Side-chain swaps in a minibinder against a DUF6455 protein

The target is a DUF6455 domain-containing protein from Alphaproteobacteria: MSFLDYLISVDARTALMGRMMQKLGVDRQLKTIPDHEAVTSRAVDRCRSCGHQDECAVWLDENEQPNDPPDYCRNRDLIARLQHAAGLR

The starting design is a 65-residue minibinder: MSEEEAEEIIEDFIEQANRVPREDLYWLLSVFRNWLENEAPGGMDAEAFEEIYRRAERYVEERLQ

Predicted starting complex, target first:
């Protein structure tokens, strides 16, 4: 993907990050941590750099109540830590 | 990564930097860093990454001077 194509697609990925966190039950937990703004900014940046936008959108549509993010998700470790803190894991 | 590929990458960044408002230049630089890390053609080692990013950062700083 060229840089220009990537730049055009970036805003759609911000929406995908929010959907992912919500589906995995950690959107509220993310808001409760110290430095949540910095953590959220880094999580958004990971999604903006992700090459799997189309796969992610399809996965989010097909999975209503997932327990784990897809293997390619760069926020996997963050999500697992948030799930653990929330008592989900 | 070839020298030619590195020059094309830098030229593409500069082209976009010339088209965005001055207040968006640091945002554009952050998007470029994310693209380099994850979307750029494979084979970019740490030295090439740092050189390309440093050139982009310098261009932004010169524009904001």
């Amino acid at each position: 993907m060229s840089f220009l194509d990537y730049l055009i697609s970036v805003d759609a990925r911000t929406a995908l990050m929010g959907r992912m966190m919500q589906k995995l039950g950690v959107d509220r937990q993310l808001k409760t941590i110290p430095d949540h703004e910095a953590v959220t900014s880094r999580a958004v940046d990971r999604c903006r750099s992700c090459g799997h936008q189309d796969e992610c959108a399809v996965w989010l549509d097909e999975n209503e109540q997932p327990n784990d993010p897809p293997d390619y998700c760069r926020n996997r470790d963050l999500i697992a830590r948030l799930q653990h803190a929330a008592g989900l894991r | 990564m070839s020298e030619e590929e590195a020059e094309e990458i830098i030229e593409d960044f500069i082209e976009q930097a010339n088209r965005v408002p001055r207040e968006d230049l640091y945002w554009l630089l952050s998007v470029f860093r994310n693209w380099l890390e994850n979307e750029a053609p494979g084979g970019m080692d740490a030295e090439a990454f740092e050189e390309i990013y440093r050139r982009a950062e310098r261009y932004v700083e010169e524009r904001l001077q």

The binder begins against the target's N-terminal end, where its first two helices cover a hydrophobic patch formed by target Phe3, Tyr6 and Leu7. All structures and binding outcomes here are computed, with no experiment behind them. Each candidate makes a few swaps in the binder and is compared with the running best, initially the starting design.

The first candidate is Asp24Gln/Val31Leu. Binder Asp24 has no steady partner, while Val31 touches target Tyr6 and Leu7. With these swaps, the binder likely ranks above the running best, and both are kept. The pose shifts: Gln24 meets target Gly18, Leu31 rests on Leu7, and binder Trp27 leaves Leu7. Binder Glu23 now reaches target Gln22, and binder Tyr26 reaches Asp27 and Arg28. The broader footprint may explain the gain.

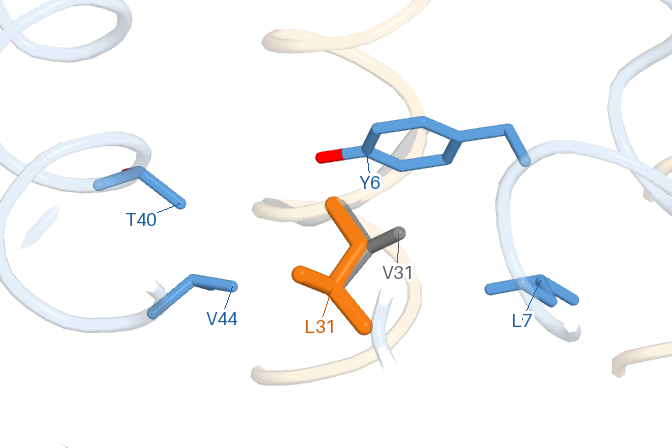
Val31Leu with the old binder overlaid on the new pose, showing the old side chain in gray, the new in orange, and target Tyr6, Leu7, Thr40 and Val44 in blue. Throughout, dashed lines are the polar contacts of just the one model drawn; the text counts only contacts that most of the models share.

Next comes Tyr26Asp/Trp35Leu. Binder Tyr26 lies against target Asp27 and hydrogen-bonds to Arg28, while Trp35 covers target Phe3 and Tyr6 and bonds to the backbone of Met1 and Ser2. In the prediction, this variant looks like a far worse binder than the running best. No reliable pose emerges. Leucine cannot donate tryptophan's hydrogen bond, and aspartate may repel target Asp27.

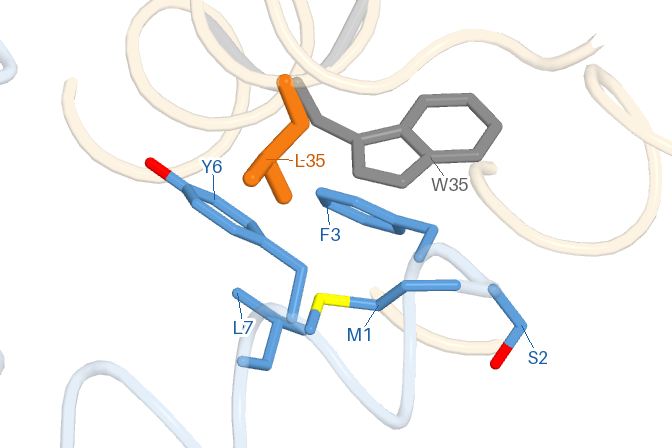
Trp35Leu overlaid on the earlier pose, near target Met1, Ser2, Phe3 and Tyr6.

In Trp27Tyr/Asn34His, the outgoing Trp27 sits among target Met17, Gly18, Met21, Leu30, Thr40 and Val44 and bonds to the Thr14 backbone. Binder Asn34 bonds to target Tyr6 and touches Thr40. Predicted affinity after these swaps is sharply reduced. The binder's placement becomes uncertain. Tyrosine may not fill the pocket as the larger indole does, though His34 could also contribute.

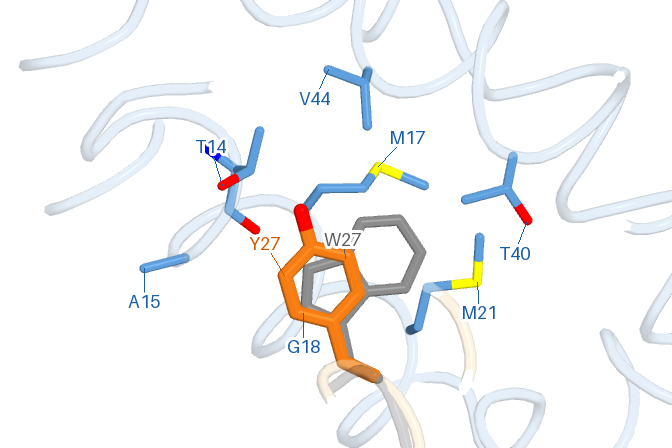
Trp27Tyr overlaid on the earlier pose, among target Thr14, Met17, Met21 and Val44.

Glu23Asn/Leu28Val/Glu61Lys involves two binder helices. Glu23 touches target Gln22, Leu28 covers target Phe3 and Leu7, and Glu61 forms a salt bridge with target Lys31. What this does to the binder is lower its predicted affinity greatly. Without a dependable pose, thinner hydrophobic packing and repulsion between the lysines are only possibilities.

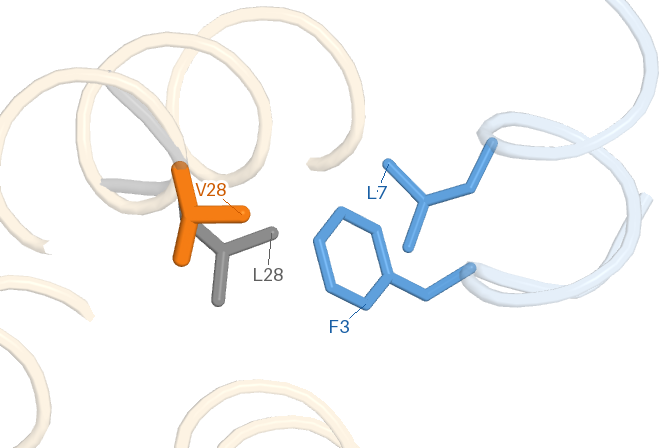
Leu28Val overlaid on the earlier pose, beside target Phe3 and Leu7.

Asn34His/Trp35Ile/Glu37His replaces the asparagine bonded to target Tyr6, the tryptophan at the target's N-terminus, and a glutamate close to the target's own Glu37. With these swaps, the binder likely ranks far below the running best. Its position is poorly defined. Any relief of charge repulsion is presumably outweighed by other effects, such as losing the ring and hydrogen bonds at position 35.

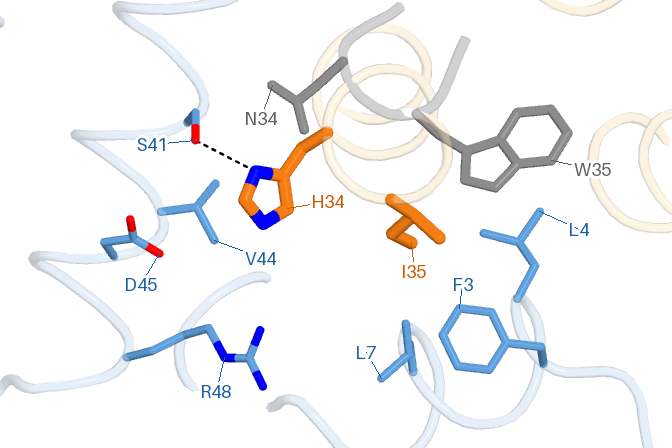
Trp35Ile and Asn34His, with target Phe3, Leu7, Ser41 and Val44.

Leu31Val/Glu37Lys changes the leucine on target Leu7 and the glutamate facing target Glu37. The modelled variant looks like a much worse binder than the running best. There is no trustworthy pose to inspect. Lysine should suit an acidic neighbor, so suspicion falls on the return to the shorter valine, but the two effects are not separated.

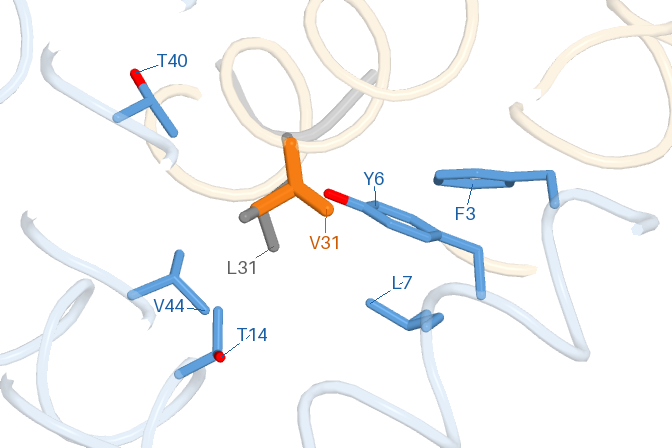
Leu31Val, with target Tyr6, Leu7, Thr14 and Val44.

In Tyr26Trp/Leu31Ile/Glu57Asp, the old tyrosine contacts target Asp27 and Arg28, the leucine touches Leu7, and the glutamate pairs with Lys31. Computed affinity afterward is essentially unchanged, so the running best stays. Trp26 loses the hydrogen bond but keeps both neighbors and adds target Lys31. Ile31 moves to target Tyr6 and Thr14, and Asp57 retains the salt bridge. Preserving each side chain's chemical class seems to be tolerated here.

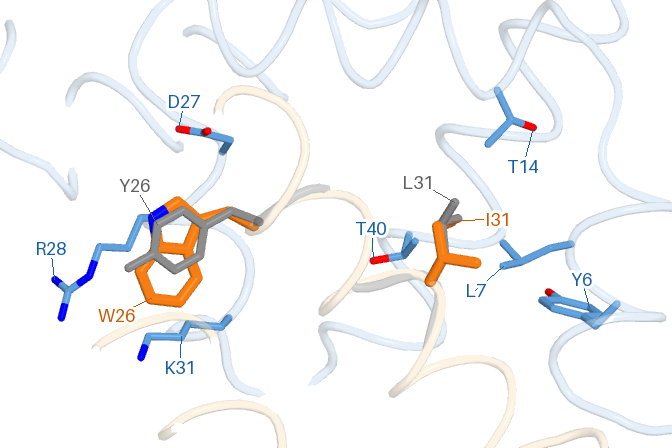
Leu31Ile and Tyr26Trp, with target Tyr6, Leu7, Thr14, Asp27, Arg28 and Lys31.

Gln24Ser/Tyr53Asn replaces a glutamine resting on target Gly18 and a tyrosine that only grazes target Lys31. Its effect on the binder is to lower expected affinity steeply. No clear pose results, and these modest contacts hardly explain the size of the loss. Serine may lack reach, or Tyr53 may support the binder's own fold.

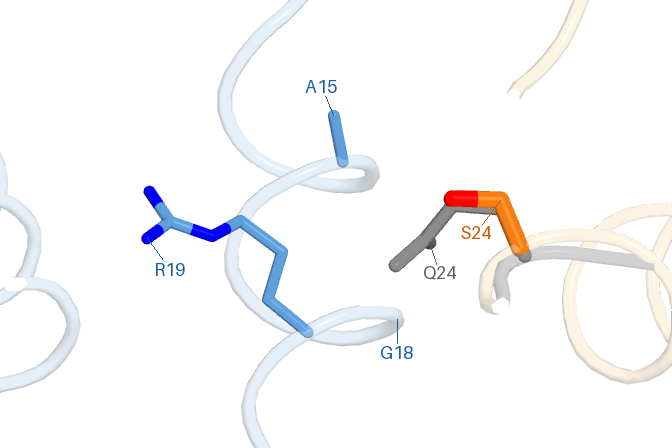
Gln24Ser overlaid on the earlier pose, near target Ala15, Gly18 and Arg19.

Asn34Leu/Trp35Tyr revisits the asparagine at target Tyr6 and Thr40 and the tryptophan bonded to the target's N-terminal backbone. With this pair, the binder likely ranks above the running best, and both swaps carry forward. Leu34 spans target Tyr6, Glu37, Thr40 and Ser41. Tyr35 still covers target Phe3 and Tyr6 and bonds to the backbone of Met1 and Phe3, while binder Gln24 gains a bond to the backbone of target Arg19. Plausibly, leucine adds packing while tyrosine preserves the combination of a ring and a hydrogen-bonding group.

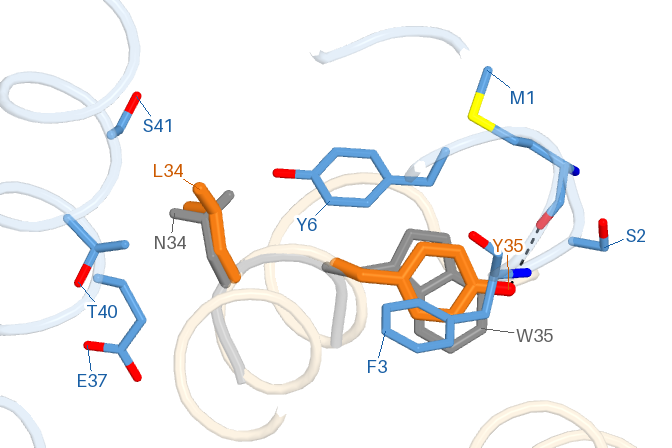
Trp35Tyr and Asn34Leu, with target Met1, Phe3, Tyr6, Glu37, Thr40 and Ser41.

Glu23Lys/Tyr35Ala/Glu57Asp alters the binder's contacts with target Gln22, the N-terminal patch and Lys31, respectively. This variant looks like a far worse binder than the running best in the model. Lys23 and Asp57 keep their partners. Ala35 still touches target Phe3 and Tyr6 but makes no backbone bonds, and binder Phe13 and Gln16 come away from Phe3. Removing the tyrosine is the likeliest cause.

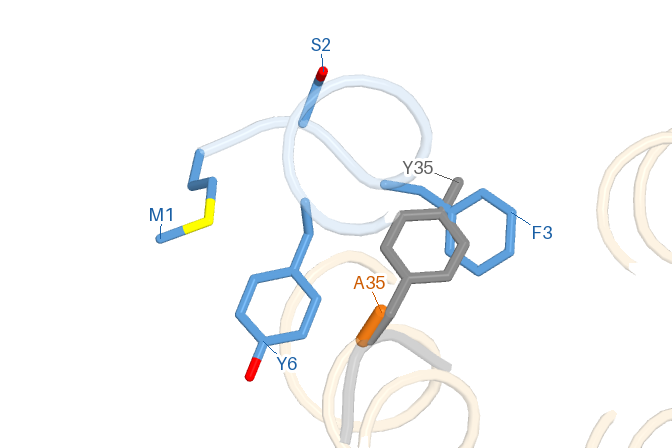
Tyr35Ala beside target Met1, Ser2, Phe3 and Tyr6.

In Asp12Glu/Glu23Gly, the old aspartate skims target Ser2 and Phe3, and the old glutamate touches Gln22. Predicted affinity after the pair is reduced. Glu12 bonds to the backbone of target Phe3, but Gly23 makes little contact. Binder Gln24 trades its bond to target Arg19 for one to Gln22, binder Arg33 loses its bond to target His36, and binder Arg22 approaches the like-charged target Arg28. These scattered costs may outweigh the gains.

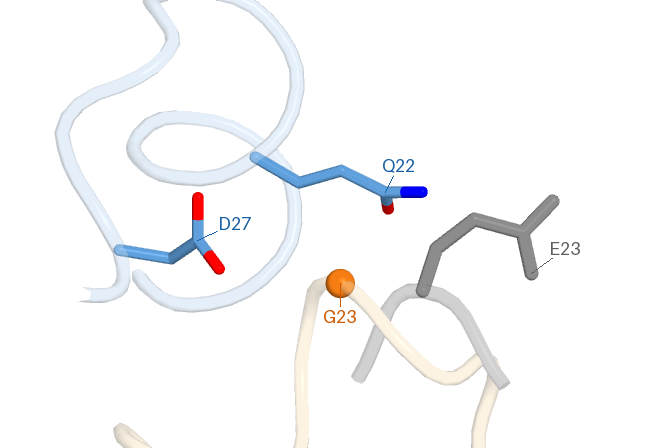
Glu23Gly near target Gln22 and Asp27.

Leu31Phe/Tyr53Phe/Glu57Leu replaces the leucine on target Leu7, the tyrosine brushing target Lys31, and a glutamate paired with that lysine. What these swaps do is lower modelled affinity. Phe31 reaches target Tyr6, Leu7, Val10, Ser41 and Val44, but the pose shifts and binder positions 23, 24, 53 and 57 lose contacts. The bulky ring may lever the binder out of place, and Leu57 cannot form a salt bridge.

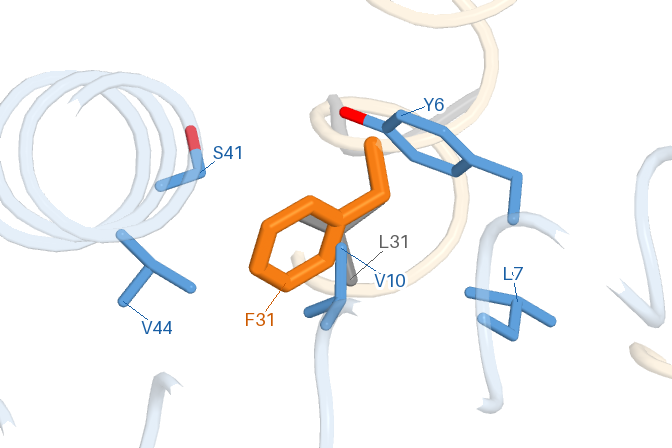
Leu31Phe with the old binder overlaid on the new pose, among target Tyr6, Leu7, Val10, Ser41 and Val44.

Leu31Phe/Leu34Tyr exchanges two leucines, one on target Leu7 and the other across Tyr6, Glu37, Thr40 and Ser41. With both swaps, the binder likely ranks far below the running best. It finds no convincing pose, perhaps because two large rings a helical turn apart overcrowd this surface.

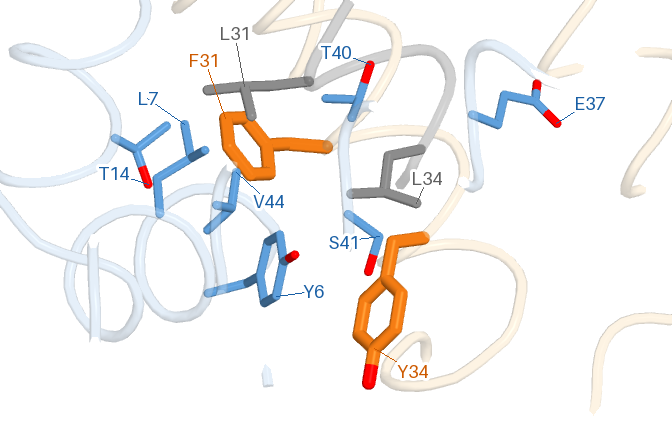
Leu31Phe and Leu34Tyr, with target Tyr6, Leu7, Glu37, Thr40 and Ser41.

In Ser30Met/Glu37Arg/Glu39Gln, the old serine scarcely reaches target Leu30 and Thr40, binder Glu37 faces target Glu37, and Glu39 touches target Met1 and Tyr6. The variant looks like a better binder than the running best in the prediction, and all three swaps are kept. Met30 lies against target Leu30 and Lys31, Arg37 forms a salt bridge with target Glu37, and Gln39 makes little contact. Filling a gap and turning repulsion into attraction probably both help, although binder Arg33 loses its hydrogen bond to target His36.

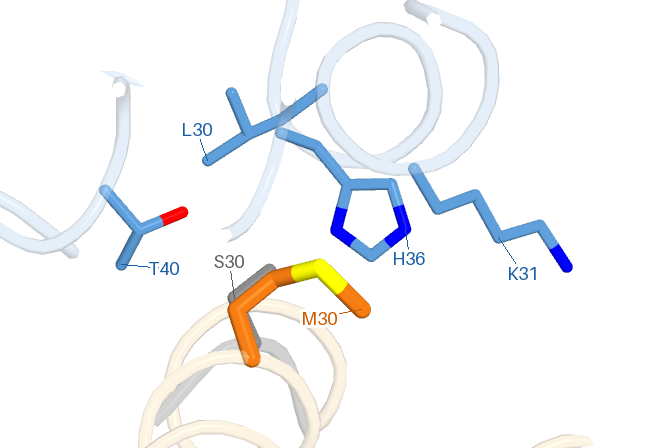
Ser30Met among target Leu30, Lys31, His36 and Thr40.

Asp12Glu/Glu23Gly/Glu62Arg changes the aspartate near target Ser2 and Phe3, the glutamate on target Gln22, and a glutamate with no steady partner. Expected affinity is about unchanged, and the swaps are set aside. Glu12 bonds to the backbone of target Phe3 while Gly23 largely lets go of Gln22, so gain and loss may cancel. Arg62 remains unengaged.

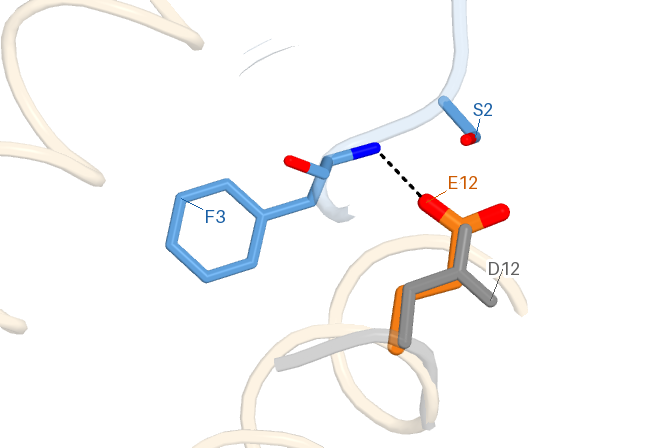
Asp12Glu beside target Ser2 and Phe3.

Met30Phe/Tyr35Trp replaces the methionine on target Leu30 and Lys31 and the tyrosine bonded to target Met1 and Phe3. The effect on this binder is a large drop in predicted affinity. Phe30 keeps the same partners, while Trp35 lacks the bond to Phe3. That difference explains little, since tryptophan served in earlier running bests. A rigid ring at position 30 may fit less well than flexible methionine.

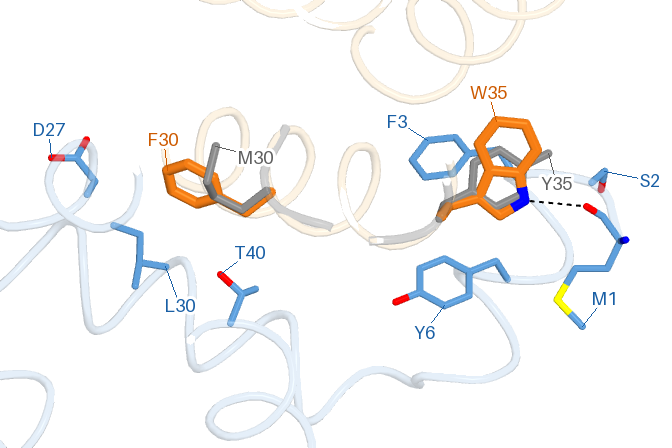
Tyr35Trp and Met30Phe, with target Met1, Phe3, Tyr6, Leu30 and Thr40.

In Leu31Ile/Arg33Glu, the leucine touches target Leu7, and the arginine lies against target His36 and forms a salt bridge with Glu37. With these swaps, the binder likely ranks far below the running best. Ile31 again meets target Tyr6 and Thr14. Glu33 bonds to target His36 but puts negative charge beside Glu37. Because Ile31 was tolerated in an earlier combination, the charge reversal is the stronger suspect.

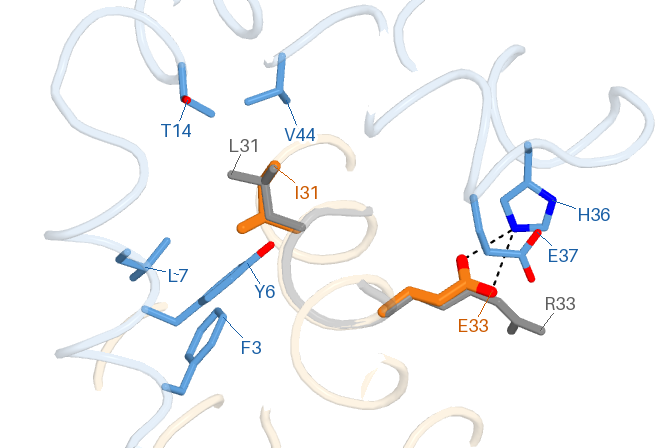
Leu31Ile and Arg33Glu, with target Tyr6, Leu7, Thr14, His36 and Glu37.

Asp12Glu/Glu15Arg/Glu23Gly alters the light contact with target Ser2 and Phe3, an unengaged glutamate, and the contact with target Gln22. The modelled variant looks like neither a better nor a worse binder than the running best, which stays. Glu12 touches target Phe3, Arg15 finds no partner, and Gly23 makes only slight contact. Binder Glu61 loses its salt bridge to target Lys31, suggesting that this pairing is dispensable here.

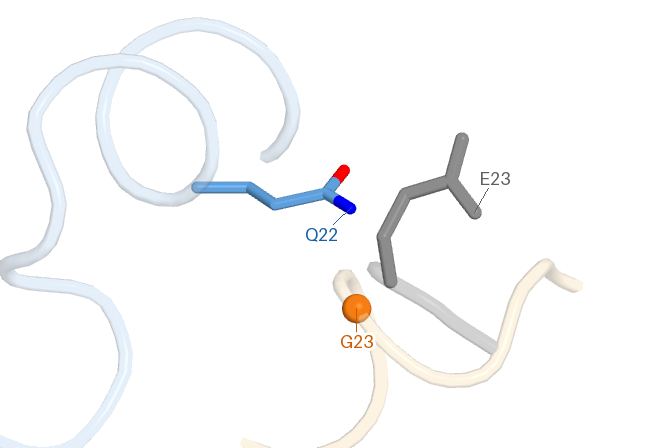
Glu23Gly beside target Gln22.

Asp12Glu/Glu23Gly now returns on the current running best, where Asp12 still skims target Ser2 and Phe3 and Glu23 touches Gln22. Predicted affinity after the pair is about unchanged, and it is not adopted. Glu12 gains its backbone bond, Gly23 gives up packing, and binder Glu61 again parts from target Lys31. The same pair was unfavorable earlier, which shows that a swap's effect can depend on the surrounding sequence.

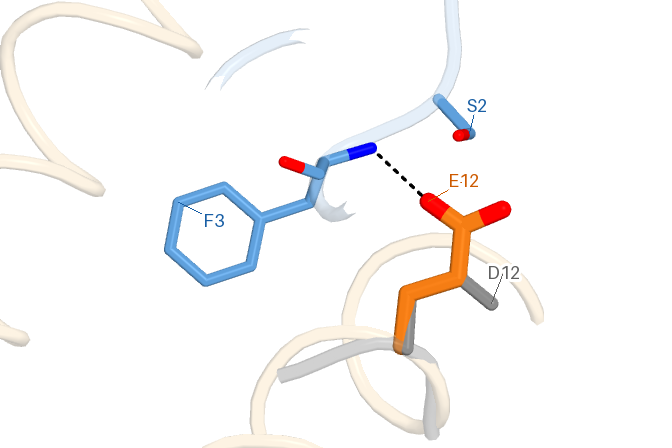
Asp12Glu next to target Ser2 and Phe3.

The best design overall carries Asp24Gln/Ser30Met/Val31Leu/Asn34Leu/Trp35Tyr/Glu37Arg/Glu39Gln. Its interface is confidently modelled, and it is predicted to bind far better than the start. Its sequence is: MSEEEAEEIIEDFIEQANRVPREQLYWLLMLFRLYLRNQAPGGMDAEAFEEIYRRAERYVEERLQ

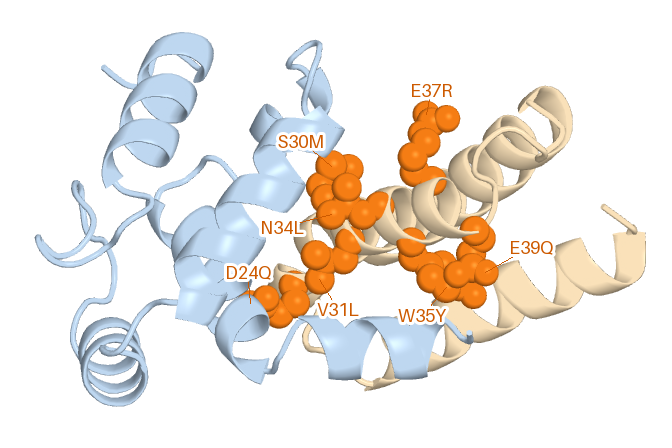
The whole final complex, with the target in pale blue, the binder in pale orange, and side chains that differ from the start as orange spheres.

The predictions favor a binder whose second helix carries most of the interface. At position 35 they favor an aromatic side chain that can hydrogen-bond to the target's N-terminal backbone, with binder Phe13, Gln16, Leu28 and Phe32 also gathered around target Phe3. Binder Trp27 fills the pocket by target Met17 and Val44, flanked by Gln24 and an aromatic residue at 26. Medium-sized hydrophobic side chains suit the middle: methionine at 30 and leucine at 31 and 34. Around this core, the preferred charges are complementary, with binder arginines at 33 and 37 facing target Glu37 and an acid at 57 facing target Lys31.

The predictions disfavor designs with a nonaromatic residue at 35, large rings at 30, 31 or 34, smaller side chains at 27 or 28, or acids beside target Glu37. Because every candidate combines swaps, each of these single-position preferences remains an inference.